Student: The target is a bacterial nucleotidyltransferase: MTKEDILQKLKQNKSIFIKYGIKRIAIFGSYARNEATEESDIDLMYEINDETSISYIDFFELEELLCKDFNKKVELVNYKYMNPIIKKTAEKDFIYA

The starting binder is: SEEEKTEKLVYKYYRKLRKLKSKLRKALRKGDKKALEEVKKEFDKIVAELEEKGLAKYFKYEVGFFYFVLFNQ

This is the structural model for those sequences.
């Protein structure tokens, strides 16, 4: 699976992201850097529309849905609450779908 | 440098919490109460370590997520 494969699947899921109020989603981490192995998790960052909130339950459900769709472990991260140390490095890698 | 040492520790705990989330998801999917108790115990240990090392400020969302899920079963 390549980052281009991931981008295509994300585009196919656009209606789901709109339903959750997601305005942008990006790949980061090993897939964005072309360093992924078969054991690598898919790292995704999302941004929500202004004044929209996603509950912890909605987040957990969305991450589960994506894991099922990709048949791989997916780590989904809200940019607004992204760990500041992780964000500093990761945002240089962001590839928006 | 001191900054690099801090970043390495943050990445270490970030990975630990990602692994713990996978355990949590599996335990919830199976309804495995024993596994949930183990996750809670490991979570408490990680939080204590973060506080001791002065790293808790970097993990507020992650810690909030675990508290919400573990105490809303």
């Amino acid at each position: 699976m390549t980052k281009e494969d991931i981008l295509q699947k994300l585009k196919q899921n656009k209606s789901i992201f709109i339903k959750y109020g997601i305005k942008r989603i990006a790949i980061f981490g090993s897939y964005a850097r072309n360093e992924a192995t078969e054991e690598s998790d898919i790292d995704l960052m999302y941004e929500i529309n202004d004044e929209t909130s996603i509950s912890y339950i909605d987040f957990f459900e969305l991450e589960e849905l994506l894991c099922k769709d990709f048949n791989k472990k997916v780590e989904l991260v809200n940019y607004k609450y992204m760990n500041p140390i992780i964000k500093k490095t990761a945002e240089k890698d962001f590839i928006y779908a | 440098s001191e900054e690099e040492k801090t970043e390495k520790l943050v990445y270490k705990y970030y990975r630990k919490l990602r692994k713990l989330k996978s355990k949590l998801r599996k335990a919830l999917r199976k309804g495995d109460k024993k596994a949930l108790e183990e996750v809670k115990k490991e979570f408490d240990k990680i939080v204590a370590e973060l506080e001791e090392k002065g790293l808790a400020k970097y993990f507020k969302y992650e810690v909030g997520f675990f508290y919400f899920v573990l105490f809303n079963q």

Tutor: Every structure and binding outcome here is computed rather than measured.

Student: The first trial mutates the binder's first helix with E3Y/R18E. What happens?

Tutor: It scores far below the starting design, our reference, and has no reliable docked model. Glu3 originally pairs with the target's Lys88, and Arg18 with its Asp41, Asp43 and Glu75. Glutamate probably repels that acidic cluster, though either mutation could contribute.

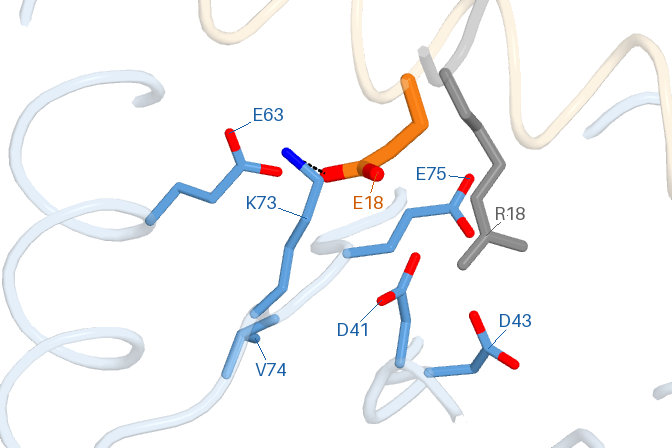
R18E near target Asp41, Asp43 and Glu75, with the old side chain gray, the new one orange and target residues blue. Throughout, dashed lines are the polar contacts of just the one model drawn; the text goes by what most predictions agree on, which may be fewer bonds.

Student: What about K21Y/Y61W, in the first and third helices?

Tutor: The pair is predicted to be harmful. Lys21 forms salt bridges with target Glu63 and Glu75, whereas tyrosine packs against and hydrogen-bonds to Glu63. Trp61 keeps the old tyrosine's contacts with target Tyr56 and Tyr81 and adds Phe59. The extra packing may not repay the lost charge.

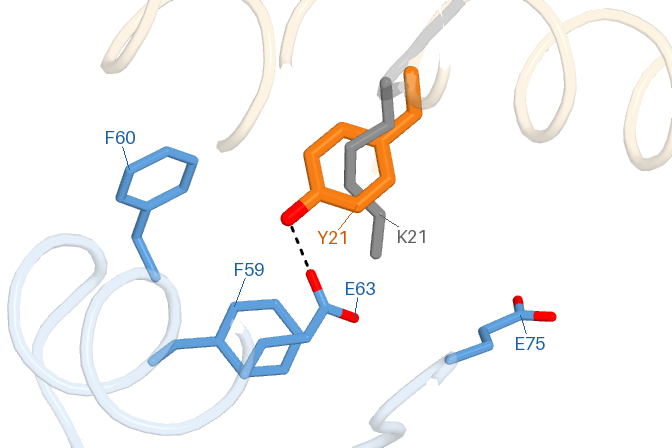
K21Y beside target Phe59, Phe60, Glu63 and Glu75.

Student: And K21N/Y61M at the same positions?

Tutor: That is far inferior by the score, with no dependable placement on the target. Asparagine lacks lysine's charge and reach, and methionine removes an aromatic ring. Their effects cannot be separated.

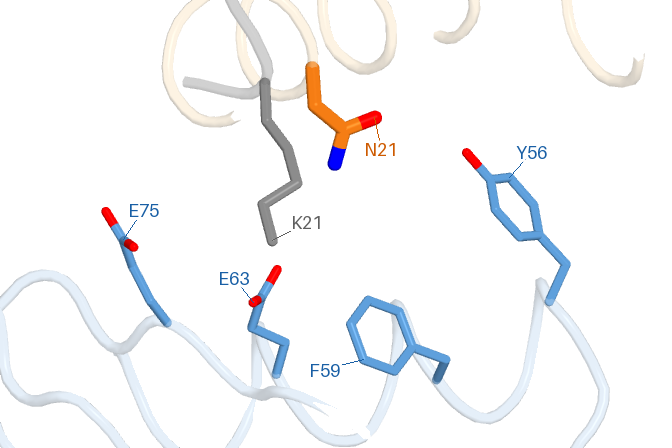
K21N with target Tyr56, Phe59, Glu63 and Glu75.

Student: How does R18H/R25H fare?

Tutor: It is computed to be unfavorable, and its binding position is uncertain. In the reference, Arg25 lies against the target's Phe60, hydrogen-bonds to that residue's backbone and pairs with Glu63 and Glu64. Histidine is shorter and mostly uncharged, so it probably replaces these acid-facing arginines poorly.

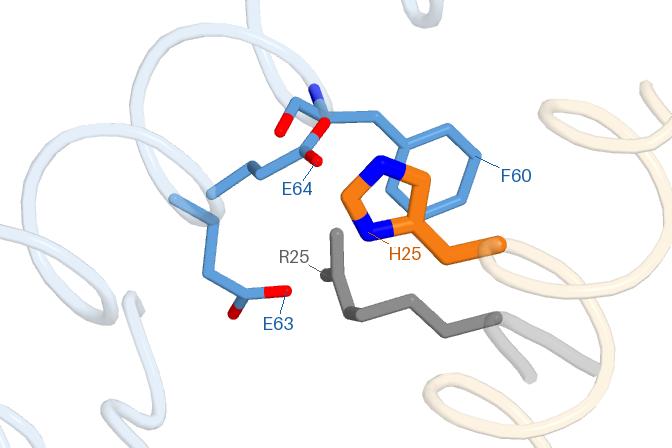
R25H near target Phe60, Glu63 and Glu64.

Student: What does E7I/K21S do?

Tutor: It scores below the reference. Ile7 rests on target Ile85, as glutamate does. Ser21 only grazes target Phe60, giving up lysine's salt bridges, and Arg18 loses target Asp41. Weaker charge pairing is a plausible cause.

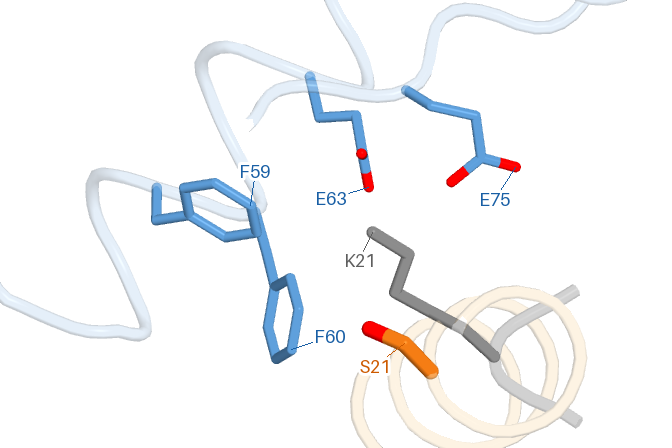
K21S with target Phe59, Phe60, Glu63 and Glu75.

Student: And S22R/Y61K?

Tutor: This pair is predicted to be beneficial and becomes the reference. Ser22 hydrogen-bonds to the target's Lys73. Arginine packs against that lysine, despite their like charges, and reaches target Asp41 and Glu75. Lys61 keeps contact with target Tyr81 but loses Tyr56. The new salt bridges may explain the gain, although neither mutation is tested alone.

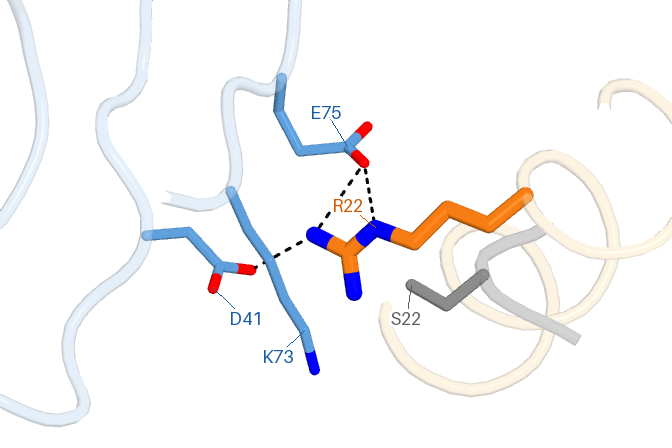
S22R among target Asp41, Lys73 and Glu75.

Student: What comes of L28D/F59L?

Tutor: It is predicted to be strongly deleterious, and no convincing complex emerges. The binder's Leu28 covers target Phe60, while its Phe59 only brushes target Asn83. Aspartate probably suits that aromatic surface badly, especially with acids nearby, but shrinking the binder's Phe59 could also disturb its fold.

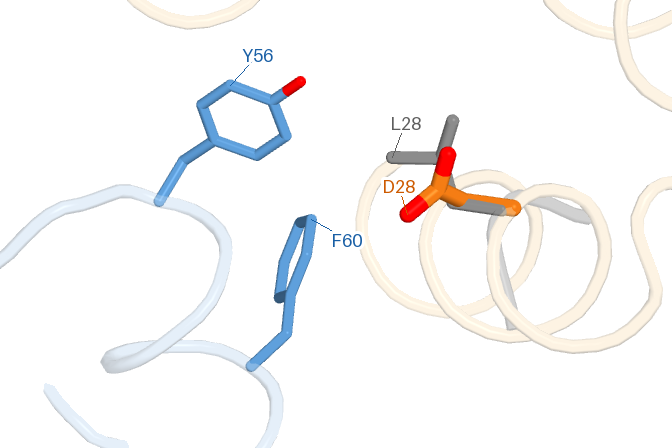
L28D near target Tyr56 and Phe60, with the variant overlaid on the earlier design's pose.

Student: What about Y11R alone?

Tutor: It is superior by the score, so we carry it forward. Tyr11 packs against target Ile86, and arginine keeps that contact, with a hydrogen bond to target Thr89. The starting tyrosine also makes that bond, so the contacts do not clearly explain the gain. Here, though, the credit belongs to one mutation.

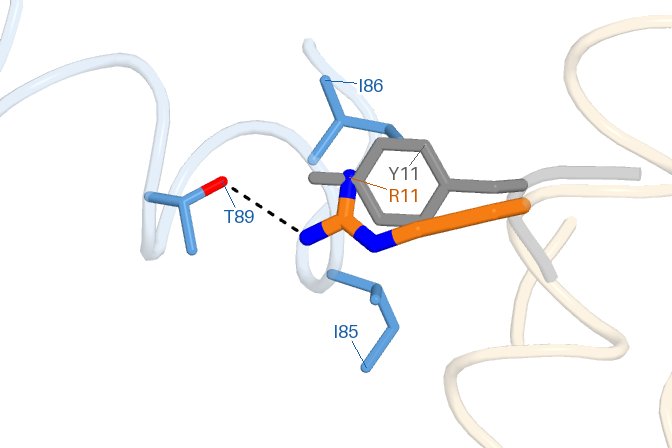
Y11R beside target Ile85, Ile86 and Thr89.

Student: How does R25V/Y58N compare?

Tutor: It scores far below the reference, without a trustworthy pose. Valine cannot reproduce Arg25's salt bridges to target Glu63 and Glu64. Tyr58 packs on target Ile85 and bonds to Asn83 through its backbone. Asparagine could keep that bond but offers little nonpolar surface. Either loss may matter.

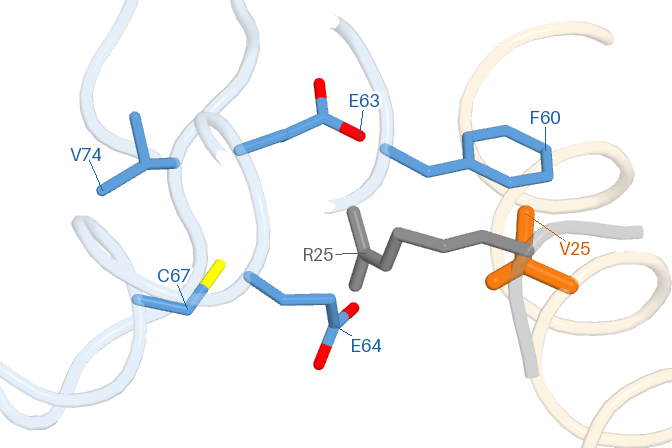
R25V near target Phe60, Glu63 and Glu64.

Student: And R29L/K61Y, which restores the original tyrosine?

Tutor: The combination is computed to be favorable and becomes the reference. Leu29 trades arginine's salt bridge with target Glu64 for packing against Phe60, Glu61 and Glu64. Tyr61, like lysine, touches target Tyr81. Elsewhere, Tyr14 gains a hydrogen bond to target Glu75, while Lys21 loses its salt bridges and Arg22 loses Glu75. Better nonpolar coverage may outweigh those losses.

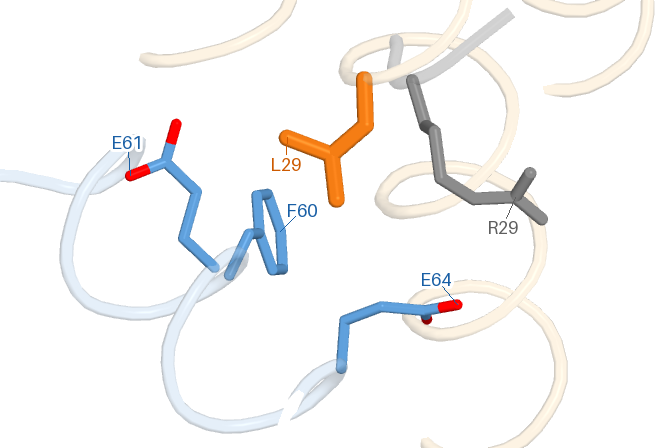
R29L against target Phe60, Glu61 and Glu64.

Student: What does Y61Q do by itself?

Tutor: It is predicted to be neutral, and the reference keeps tyrosine. Glutamine still lies against the target's Tyr81, suggesting that this contact does not need an aromatic ring.

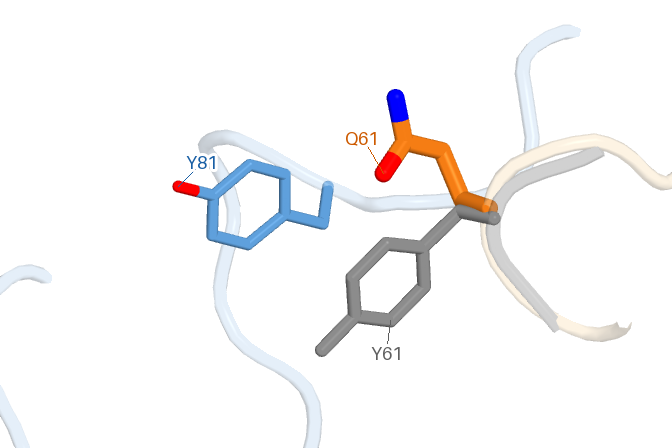
Y61Q beside target Tyr81.

Student: What about L29F/E62P?

Tutor: That pair is inferior by the score. Phe29 touches the same target residues as leucine. Pro62 loses glutamate's hydrogen bond to target Asn83 and makes no lasting contact. Lys21 and Arg22 recover their salt bridges, while Tyr14 and Arg18 lose their polar links to target Glu75. Proline may strain the third helix, or the larger ring may fit less well.

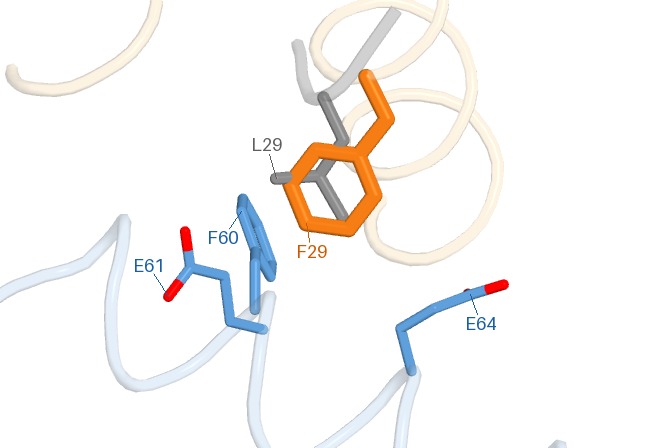
L29F with target Phe60, Glu61 and Glu64.

Student: And V69Y/N72L, toward the end of the third helix?

Tutor: It is predicted to be very harmful. Val69 packs on the target's Tyr56. Tyrosine instead touches Ile57 and Phe60 and hydrogen-bonds to the Ile57 backbone. Leu72 lacks even asparagine's faint contact with Tyr56, and Leu28 loses that residue too. Uncovering this target ring may cost more than the new contacts supply.

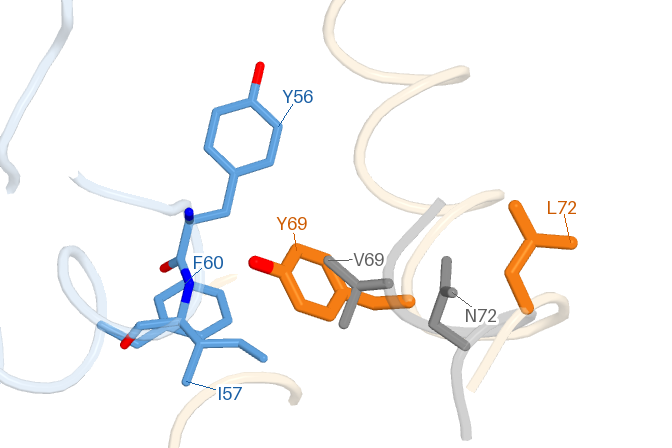
V69Y/N72L around target Tyr56, Ile57 and Phe60.

Student: How about Y14F/R22F?

Tutor: It is computed to be strongly unfavorable. Phe14 keeps packing on target Asn83 and Ile86 but loses Glu75, having no hydroxyl to bond with it. Phe22 lies against target Lys73, Val74 and Glu75 without arginine's salt bridge to Asp41. Both mutations remove polar partners from the acidic cluster, a likely reason for the drop.

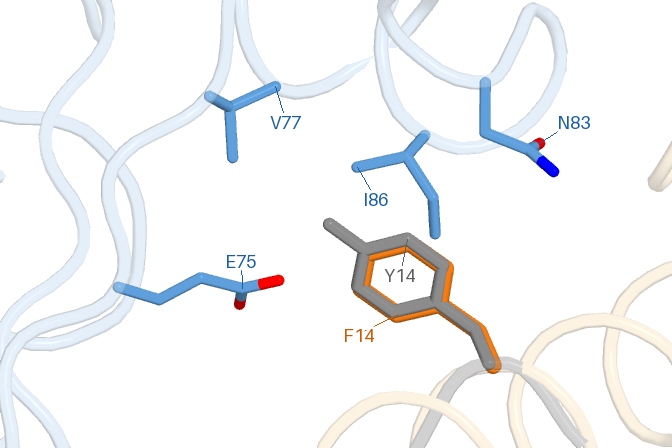
Y14F near target Glu75, Asn83 and Ile86.

Student: What happens with R11S/R25I?

Tutor: It scores far below the reference, and its docking is unreliable. Serine is probably too short to replace Arg11 against target Ile86 and Thr89. Isoleucine cannot pair with target Glu63 and Glu64. Every replacement of Arg25 so far accompanies a loss, though always alongside another mutation.

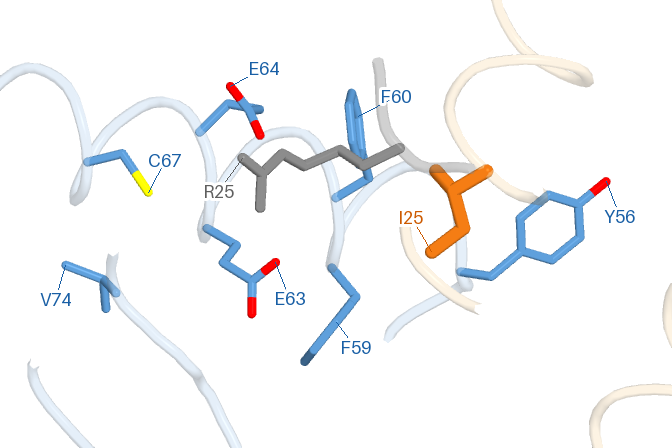
R25I near target Phe60, Glu63 and Glu64.

Student: And L28V/E62A?

Tutor: This is predicted to be helpful and is kept. Val28 retains target Phe60 but gives up leucine's contacts with Tyr56 and Ile57. Ala62 drops the hydrogen bond to target Asn83. Lys21 again pairs with target Glu63 and Glu75, and Arg22 with Glu75, while Tyr14 loses Glu75 and Arg18 loses its salt bridge there. The same rearrangement occurs with L29F/E62P, so it cannot alone explain the gain. Alanine's preference for helices, or removing a negative charge near an acidic target, may contribute.

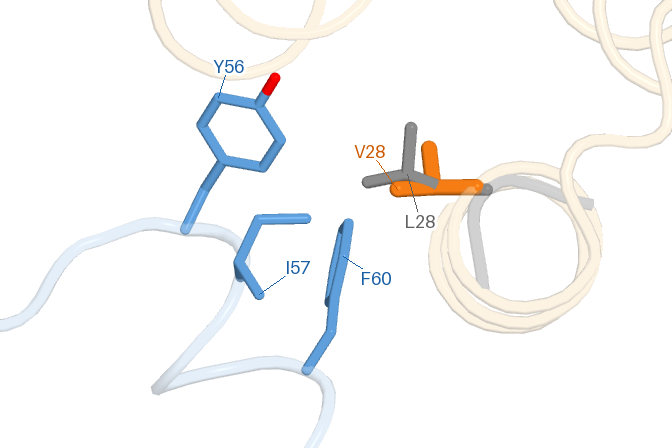
L28V with target Tyr56, Ile57 and Phe60.

Student: Which design is best overall?

Tutor: That last one, carrying Y11R/S22R/L28V/R29L/E62A. It scores far above the start and has a confidently modelled interface. Its sequence is: SEEEKTEKLVRKYYRKLRKLKRKLRKAVLKGDKKALEEVKKEFDKIVAELEEKGLAKYFKYAVGFFYFVLFNQ

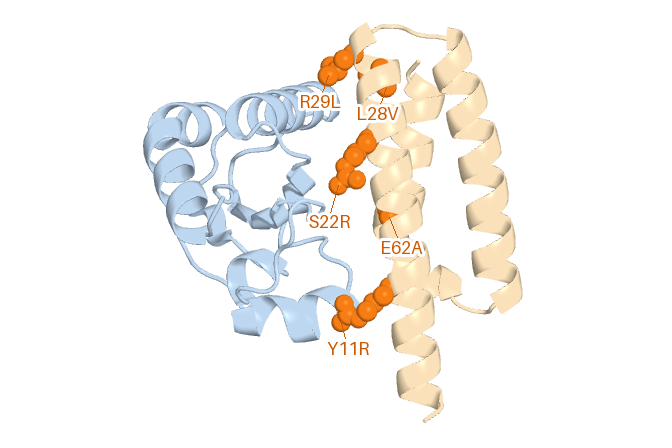
The final complex, with the target pale blue, the binder pale orange and side chains that differ from the start as orange spheres.

Student: So what does this target want from a binder?

Tutor: The predictions favor long, positive side chains along the first helix. Arg18, Lys21, Arg22 and Arg25 face the target's Asp41, Asp43, Glu63, Glu64 and Glu75, although individual pairings shift between designs.

Beside them, the predictions favor nonpolar cover for the target's aromatic patch. Binder Leu24, Val28 and Leu29 meet Phe60, while Phe65, Phe68 and Val69 meet Tyr56. At the other end, binder Val10, Arg11, Tyr14 and Tyr58 cover target Ile85 and Ile86, with arginine preferred over tyrosine at 11. Position 61 accepts tyrosine or glutamine, and the hydrogen bond from 62 appears dispensable.

The models argue against acids at 18 or 28, uncharged replacements for the basic residues, extra bulk at 69 and proline at 62. Those warnings come from paired mutations, so each remains an inference about its position.